# A minibinder against the PTS sugar transporter subunit IIABC

The starting design was a 90-residue minibinder that laid a short strand and a long helix against the PTS sugar transporter subunit IIABC of Mycoplasmopsis cynos, or possibly just one domain of that protein. All structures and binding effects described here were computed, not observed in experiments.

Target sequence: MNKMKKKIEHKKNTIYQVDDLPFKISTLNSYLGVENYRVIDSKPSRLNIEIKDIAKVDLEKIKKLKGVSGIFVKSSTISIILGVYTNSVYQALNNNKRG

Starting design: QRRRRRFREVFERLLRRYHRKDSRVYRIYERVARENPGKSPREVVALFFRELMEAGEAKLFFVPDDEEEEEVFEEVLDISDRVLEELLEQ

Predicted complex (target, then binder):
């Protein structure tokens, strides 16, 4: 179902928005660190996250996640480039923090 | 003019640090740059991102080490946002 939809849209356009998560959100949560982050906002291709202690963030594992195309670290802020997955990951991180 | 040359030099330094010259990412960058000699460094990076996103399997990874690299990569992130928006609207 998702594979058929992707296949058809891939033929027409190279890039399209994806609603499915590319990884379990709990995995990203653990790589950012328990109670170590706050989602600031999302941009079209990237998610901006404020970090308390950058040493707790597993940058190497985050960059290996499916859908992650890059990471930018400036001071205490991390930008994770997620491309078409940005919105779904953003929503999932916000919902996860409610728990 | 100095900032244009600086942008290219810093971006290429980041690219080389994280991607081998024989990698798909680096080869795409070199081809795009070679095919667009009259375009600014920022325009070349935009075309490079378009190719990466259309290719689907090429991944660009940077972690800037200093303020100069941070400034350049912030611009790169803005470019990636614009390129993705353009691709999604096609």
């Amino acid at each position: 179902m998702n594979k058929m939809k992707k296949k058809i849209e891939h033929k027409k356009n190279t890039i399209y928005q994806v609603d499915d998560l590319p990884f379990k959100i709990s995995t990203l949560n653990s790589y950012l660190g328990v109670e170590n982050y706050r989602v600031i906002d999302s941009k079209p291709s990237r998610l901006n996250i404020e970090i308390k202690d950058i040493a707790k963030v597993d940058l190497e594992k985050i960059k290996k996640l499916k859908g992650v195309s890059g990471i930018f670290v400036k001071s205490s802020t991390i930008s994770i480039i997620l491309g078409v997955y940005t919105n779904s990951v953003y929503q999932a991180l916000n919902n996860n923090k409610r728990g | 003019q100095r900032r244009r040359r600086r942008f290219r030099e810093v971006f290429e330094r980041l690219l080389r640090r994280y991607h081998r010259k024989d990698s798909r990412v680096y080869r795409i960058y070199e081809r795009v740059a070679r095919e667009n000699p009259g375009k600014s460094p920022r325009e070349v990076v935009a075309l490079f991102f378009r190719e990466l996103m259309e290719a689907g399997e090429a991944k660009l990874f940077f972690v800037p080490d200093d303020e100069e690299e941070e400034e350049v990569f912030e611009e790169v992130l803005d470019i990636s946002d614009r390129v993705l928006e353009e691709l999604l609207e096609q």

Binder strand 1 met the edge of the target's sheet, with L60 forming a backbone hydrogen bond to target S69. Binder helix 4 crossed target F72 and K74, passed target S45 and R46, and ended beside target I15 and Y16. Each design below was compared with the reference, the best design up to that point. Substitutions always refer to the binder.

## Helix 4 and the sheet edge

The first design carried D78->Q + L88->Y, both in helix 4. D78 had formed a salt bridge with target R46, and L88 had packed against target I15 and Y16. Neither the reference nor the variant was predicted to be the better binder, so the reference stayed. In a shifted pose, Q78 had no steady partner, while Y88 touched target I15 and V84 and paired its backbone with target Y16. Gains at the helix end may have offset the lost bridge.

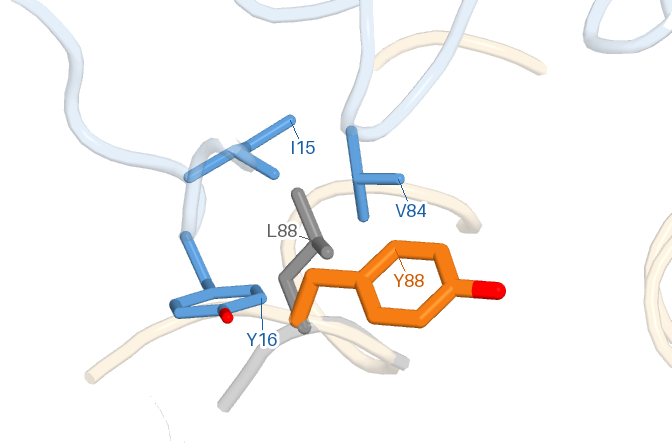
L88->Y beside target I15, Y16 and V84, with the old binder laid onto the new pose; the old side chain is gray, the new one orange and target residues blue. These views use one predicted model apiece and draw its polar contacts as dashes; some don't hold up in repeat predictions, and the text doesn't count them.

Next came E54->T + D81->Q. E54 in helix 3 had only grazed target I15, whereas D81 in helix 4 had packed on target P44 and R46, hydrogen-bonded to target S45 and salt-bridged to that arginine. Under these substitutions, predicted affinity fell. The variant could not be placed confidently on the target. Losing the charge and short reach of D81 was the likelier cause, though it was not tested alone.

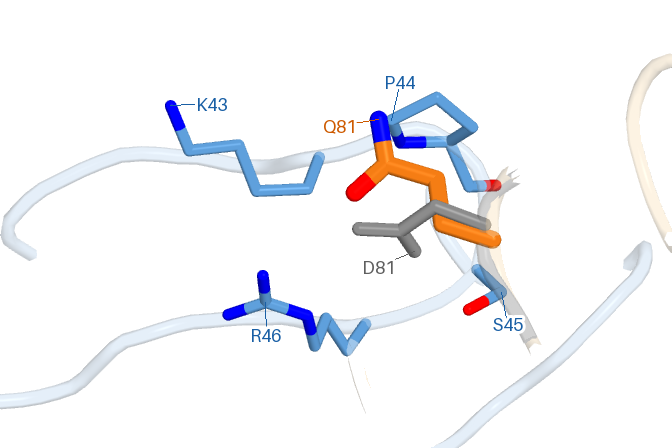
D81->Q near target K43, P44, S45 and R46, with the variant laid onto the earlier design's pose.

In L60->I + E70->R, the strand residue paired with target S69 changed along with a helix 4 glutamate that lay against target F72 and K74. The modelled complex was less stable, and no reliable pose emerged. An arginine could have repelled target K74, or the branched isoleucine could have fitted the strand's surroundings poorly.

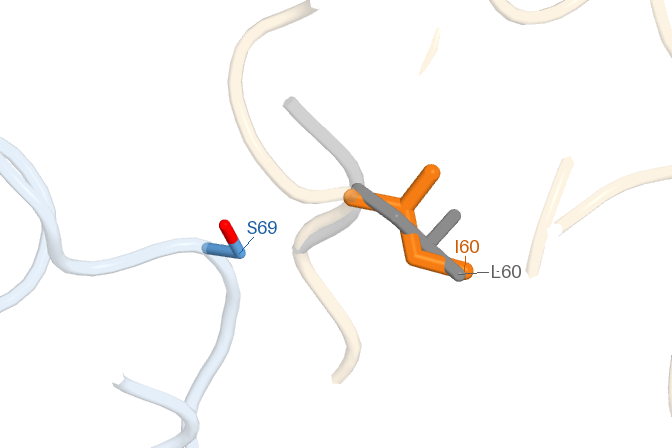
L60->I near target S69, with the variant laid onto the earlier design's pose.

## Strand 1 and its surroundings

The design E57->G + F62->L altered a loop residue with no steady target contact and a strand residue that had just brushed target I71 and F72. The computed outcome was a large stabilization of the complex, and this design became the reference. L62 formed backbone hydrogen bonds with target I71 and V73 and packed on target F72. Binder F49, K59 and F61 also gained packing. The smaller leucine may have let the strands close together, while G57, still without a partner, may have eased the turn before the strand.

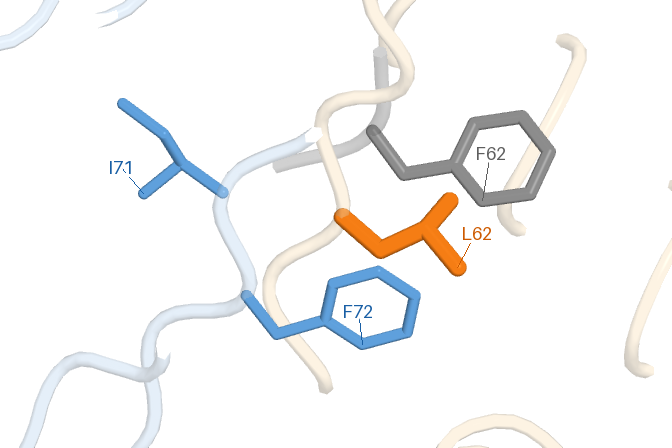
F62->L beside target I71 and F72.

L62->I + E70->G changed that strand-pairing leucine and the glutamate resting on target K74. Predicted binding after these substitutions was reduced. I62 kept the same contacts, but G70 hardly reached the lysine, and binder K59 and F61 lost packing on target K63 and V73, respectively. Glycine offers no side chain and tends to loosen helices, which could explain the loss, although isoleucine may have contributed.

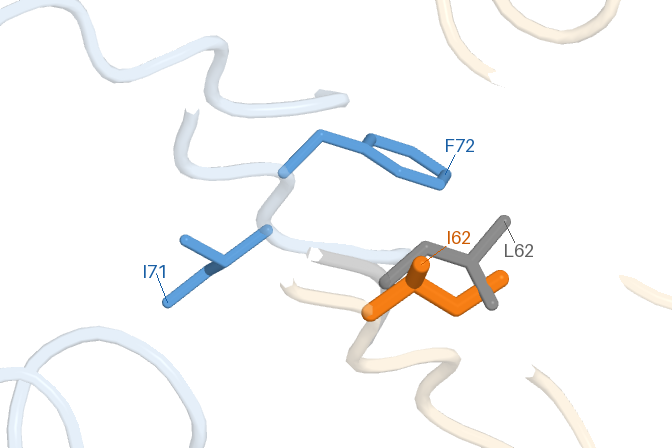
L62->I beside target I71 and F72.

E67->P + E85->L replaced glutamates at opposite ends of helix 4. E67 had no steady target contact, and E85 had only skimmed target P44. In the models, the pair appeared to improve binding, and it was carried into the new reference. L85 packed against target P44, a nonpolar ring well suited to leucine. P67 stayed out of contact, but proline is often welcome at the start of a helix and may have helped there.

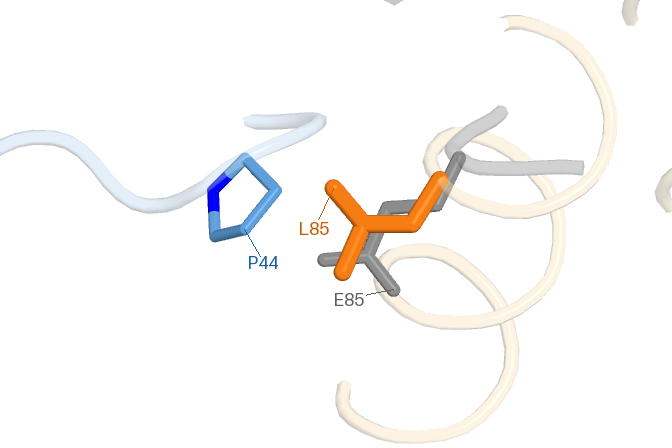
E85->L beside target P44.

With P64->A + S80->Y, the design changed a loop proline lying against target K74 and a helix 4 serine hydrogen-bonded to target S45. Of the two designs, the reference was predicted to be the better binder by far. A64 made a backbone hydrogen bond with target V73, and Y80 packed on target I81. However, binder F49 and F61 lost packing, and the bridge from binder D78 to target R46 disappeared. The bulky tyrosine may have wedged the surfaces apart.

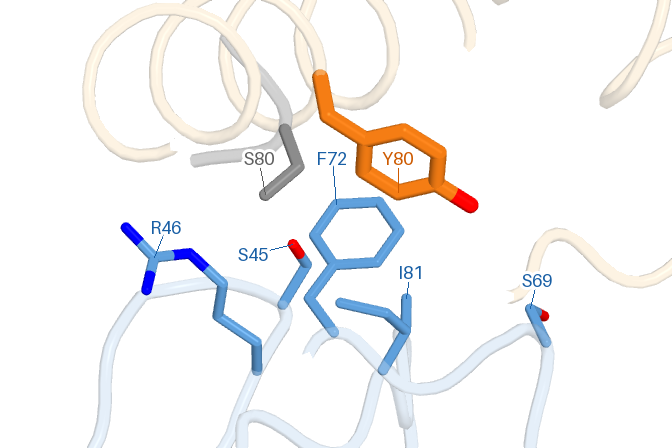
S80->Y among target S45, R46, S69, F72 and I81.

F61->E + P64->A combined the same loop substitution with one in the strand, where F61 had packed against target L59, K63, I71 and V73. Computed affinity moved downward. E61 gained a salt bridge to target K63, but it sat near the like charge of target E60 and no longer touched target L59 or V73. One ion pair probably could not repay the loss of an aromatic ring from this largely hydrophobic patch, though A64 may have shared the blame.

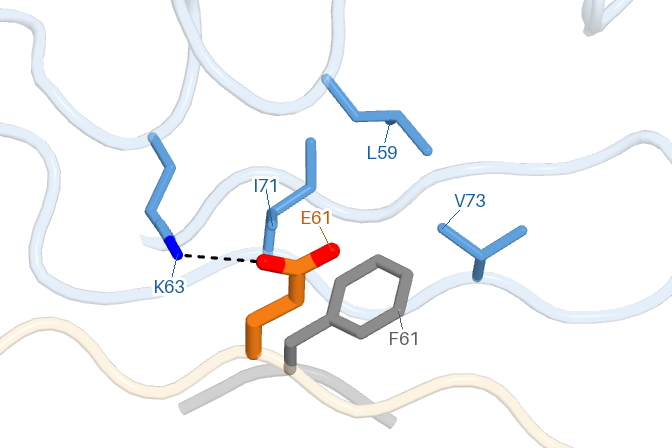
F61->E among target L59, K63, I71 and V73.

Another design carried K59->Y + L77->N. K59 in the strand had packed on target K63 and hydrogen-bonded to the backbone of target L65 and V68. L77 in helix 4 had lain against target R46, F72 and S79. The complex was predicted to be far less stable, and its pose was uncertain. Asparagine would be a poor partner for target F72, and tyrosine may have been too bulky beside the sheet edge.

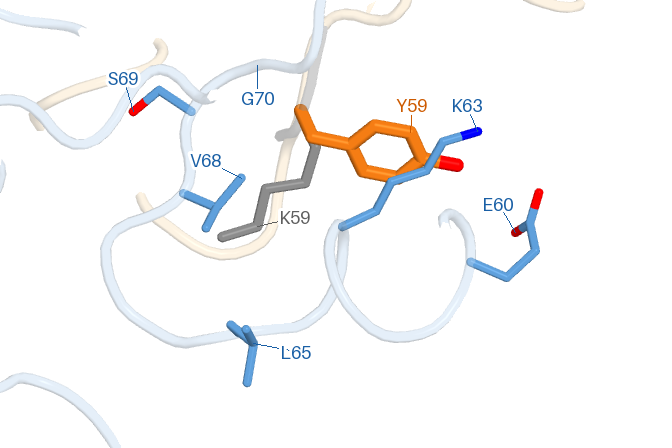
K59->Y near target E60, K63, L65, V68, S69 and G70.

## The helical face and adjoining loops

The design P64->A + S80->L + R82->E + L88->A again changed the proline on target K74 and the serine bonded to target S45. In helix 4, R82 had no steady partner and L88 had touched target Y16. The modelled effect was to destabilize the complex. A64 paired with target V73, L80 packed on target I81, A88 touched target I15, and E82 made no steady contact. As with Y80, the serine's hydrogen bond and binder D78's salt bridge were lost, suggesting that a larger residue at 80 disturbed this polar patch. Both designs also carried A64, so the cause remained open.

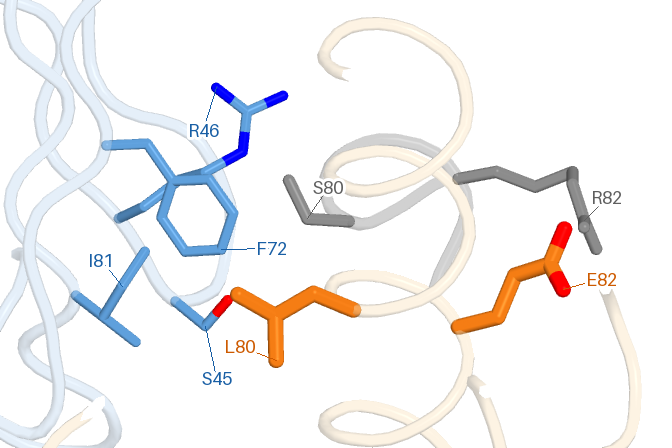
S80->L + R82->E, with target S45, R46, F72 and I81.

F48->Y + A58->L involved a helix 3 residue without steady target contact and a loop alanine that lightly touched target S69. Binding, as predicted, dropped sharply, and the variant found no dependable pose. The earlier contacts did not explain this. Leucine may have crowded the entrance to the strand, or the added hydroxyl may have disturbed the binder's own packing.

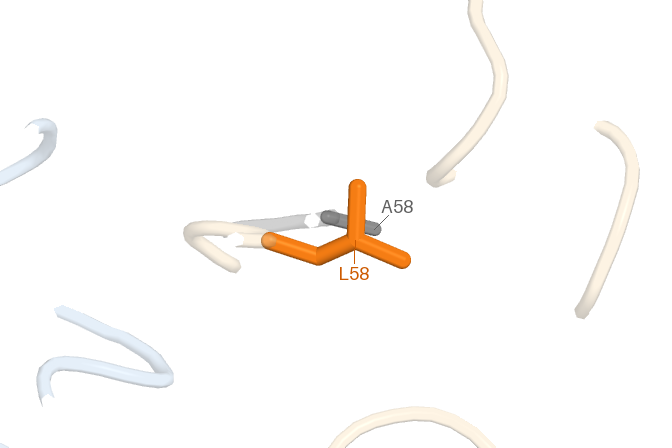
A58->L with the variant laid onto the earlier design's pose, where no target residue is close enough to be drawn.

F73->L + D78->V changed helix 4 where F73 had spanned target F72, V73 and K74, and D78 had bridged to target R46. The pair appeared to impair binding in the calculations. L73 reached only target F72, and V78 scarcely touched the arginine. Since the bridge had been lost without net cost in the design with Q78, the smaller footprint at 73 was a plausible cause, as was valine's poor fit to helices.

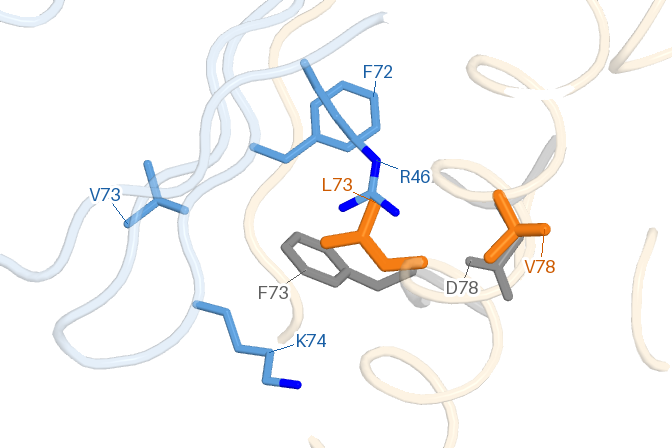
F73->L + D78->V beside target R46, F72, V73 and K74.

## The strand register and the binder's tail

The next design was F49->Y + K59->L + E74->D + E89->A. F49 in helix 3 had packed on target F72, and K59 had contacted target K63, L65 and V68. E74 in helix 4 had bridged to target K74, while E89 in the tail had no steady partner. Of the two designs, the variant was predicted to bind better, and it became the reference.

The pose shifted and the strand pairing slid by one residue, with L59 taking over the backbone bonds to target S69 and I71 from binder L60. Y49 packed on target S69 and hydrogen-bonded to its side chain and backbone, and binder A58 settled against target V68 and S69. D74 kept the salt bridge, and A89 grazed target T14. The tyrosine hydroxyl and the new register may have reinforced each other, but no substitution was isolated.

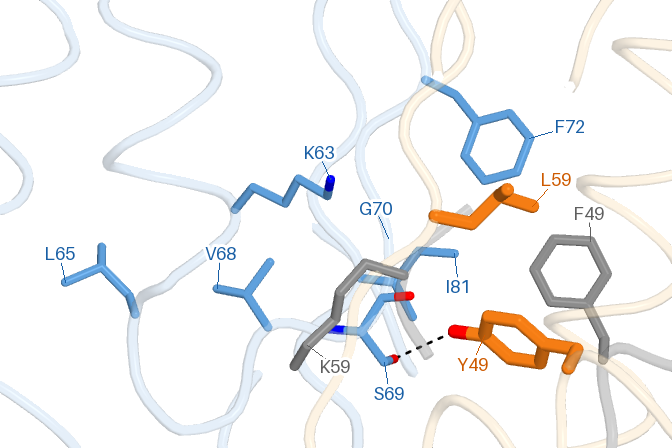
K59->L + F49->Y among target K63, L65, V68, S69, G70, F72 and I81.

Y49->F + A58->L + F61->E + L84->F followed. Y49 had bonded to target S69, and A58 had nestled against target K63, V68 and S69. F61 had paired with target I71 and V73 and packed on target F72, while L84 in helix 4 had touched target S45. Predicted affinity fell steeply. F49 lost the hydrogen bonds, L58 barely reached target S69, and E61 bridged to target K63. F84 spread over target P44, S45 and G83. The pose shifted, with binder L60 again pairing to target S69, so the loss of the newer register was a likely factor.

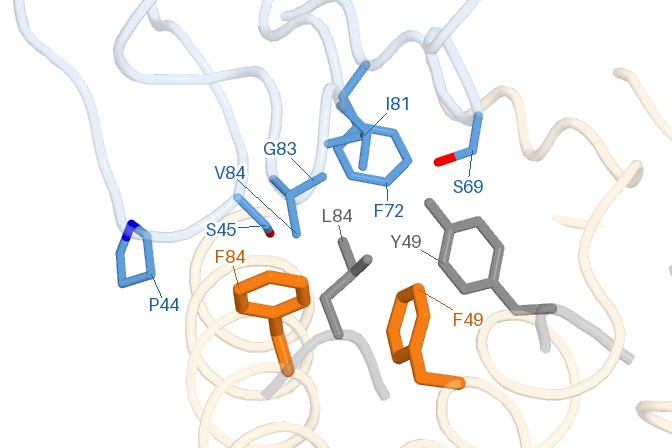
L84->F + Y49->F with target P44, S45, S69, F72, I81, G83 and V84.

In M53->F + F73->M + D81->W + L84->H, the helix 3 methionine had packed on target S69, and F73 had covered target F72, V73 and K74. D81 had bonded to target S45 and R46, and L84 had leaned on the same serine. The computed complex was much less stable. F53 still touched target S69, M73 lost target V73, and W81 packed on target N13 and P44. H84 kept its packing and hydrogen-bonded to target S69, while binder Y49 lost its bond to that residue's backbone. Tryptophan could not reproduce the aspartate's charge pairing, which probably contributed.

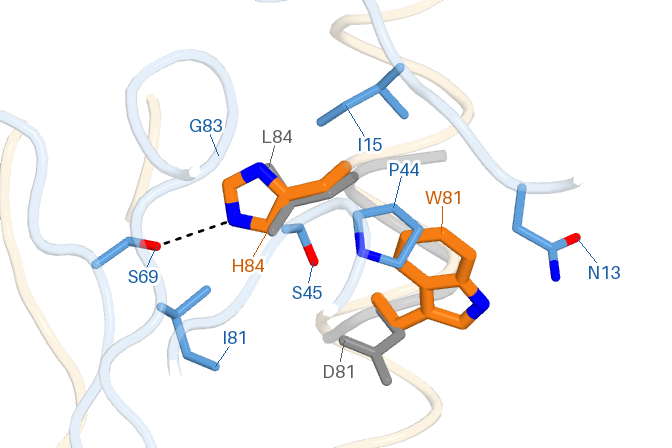
L84->H + D81->W among target N13, I15, P44, S45, S69, I81 and G83.

A58->L + L84->F enlarged just the alanine against target K63, V68 and S69 and the leucine against target S45. The predicted outcome was a strong destabilization. L58 only brushed target S69 and G70, although F84 reached target I15, S45 and G83. Binder Y49 lost packing on target S69, and binder L88 lost its backbone bond to target Y16. Either larger side chain may have pushed its neighbors off the target.

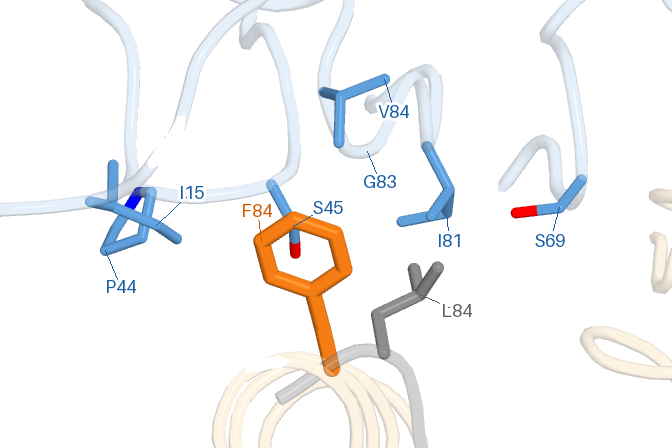
L84->F among target I15, P44, S45, S69, I81, G83 and V84.

A58->L + L59->K changed the same alanine and the leucine whose backbone paired with target S69 and I71. Modelled binding was greatly reduced, with no trustworthy pose. Lysine had been tolerated at 59 in the earlier register, but might have suited this one less. Every design containing L58 had fared much worse, suggesting little room there, although it never appeared alone.

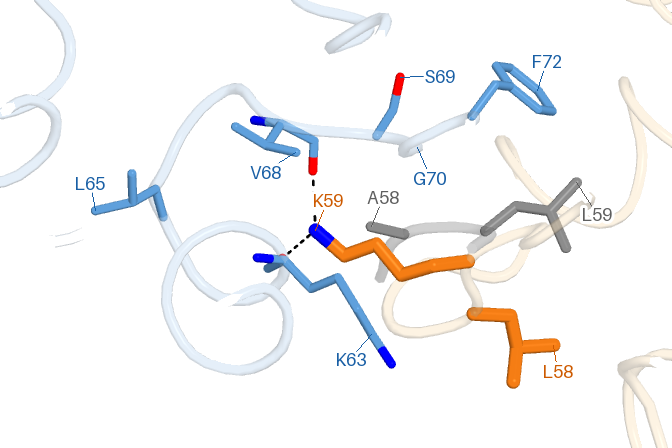
L59->K + A58->L near target K63, L65, V68, S69, G70 and F72.

V76->L + Q90->I altered a helix 4 valine on target F72 and the terminal glutamine, which had paired its backbone with target T14 and packed on target Y16. These substitutions appeared, by prediction, to impair binding severely. Both new residues kept the old contacts, and I90 added packing on target T14, so the contacts left the loss unexplained.

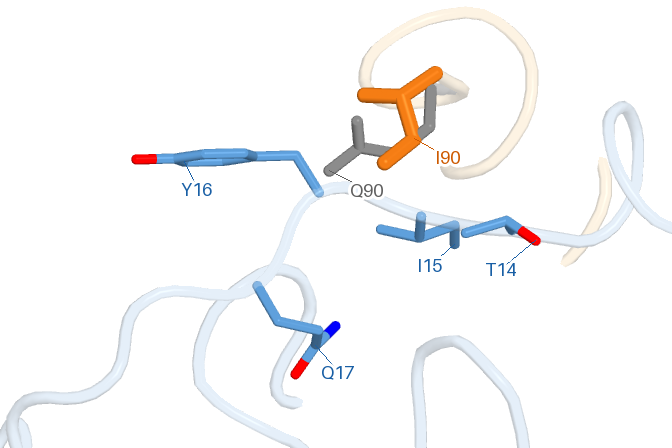
Q90->I beside target T14, I15, Y16 and Q17.

## What this target wants from a binder

The best design overall carried F49->Y + E57->G + K59->L + F62->L + E67->P + E74->D + E85->L + E89->A. It was predicted to bind far better than the starting design, with a confidently modelled interface.

Final design: QRRRRRFREVFERLLRRYHRKDSRVYRIYERVARENPGKSPREVVALFYRELMEAGGALLFLVPDDPEEEEVFDEVLDISDRVLLELLAQ

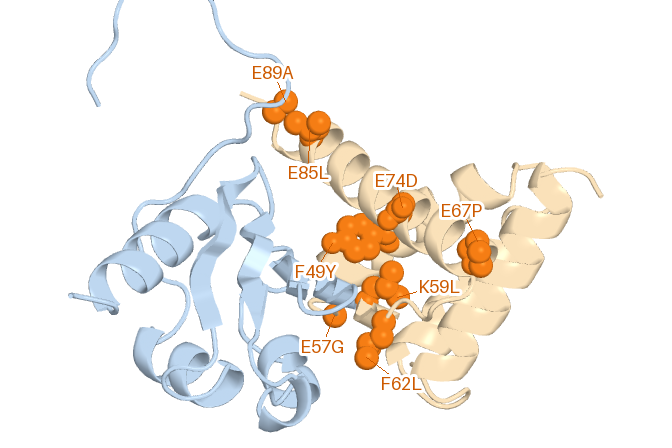
The whole final complex, with the target pale blue, the binder pale orange and side chains that differ from the start shown as orange spheres.

The predictions favored a binder strand that extended the target's sheet, with the backbones of L59, F61 and V63 pairing along target S69, I71 and V73. Around it, they favored a small residue at binder position 58, leucine at 62 and tyrosine at 49, whose hydroxyl could bond to target S69.

Target F72 was best covered by hydrophobic side chains, here binder F61, F73, V76 and L77. Acidic residues suited the flanking positive charges, with binder E70 and D74 at target K74, and binder D81 at target S45 and R46. Further along, binder L85 and L88 lay against target I15, and the tail's backbone paired with target T14 and Y16.

The predictions disfavored designs with more bulk at binder positions 58, 80 or 84, a charge at 61, a polar residue at 77, or the loss of P64, E70, F73 or D81. Because substitutions always came in groups, these preferences remained inferences. Added contacts often accompanied weaker predicted binding, and the models favored side chains that fitted while leaving the strand pairing and nearby polar bonds intact.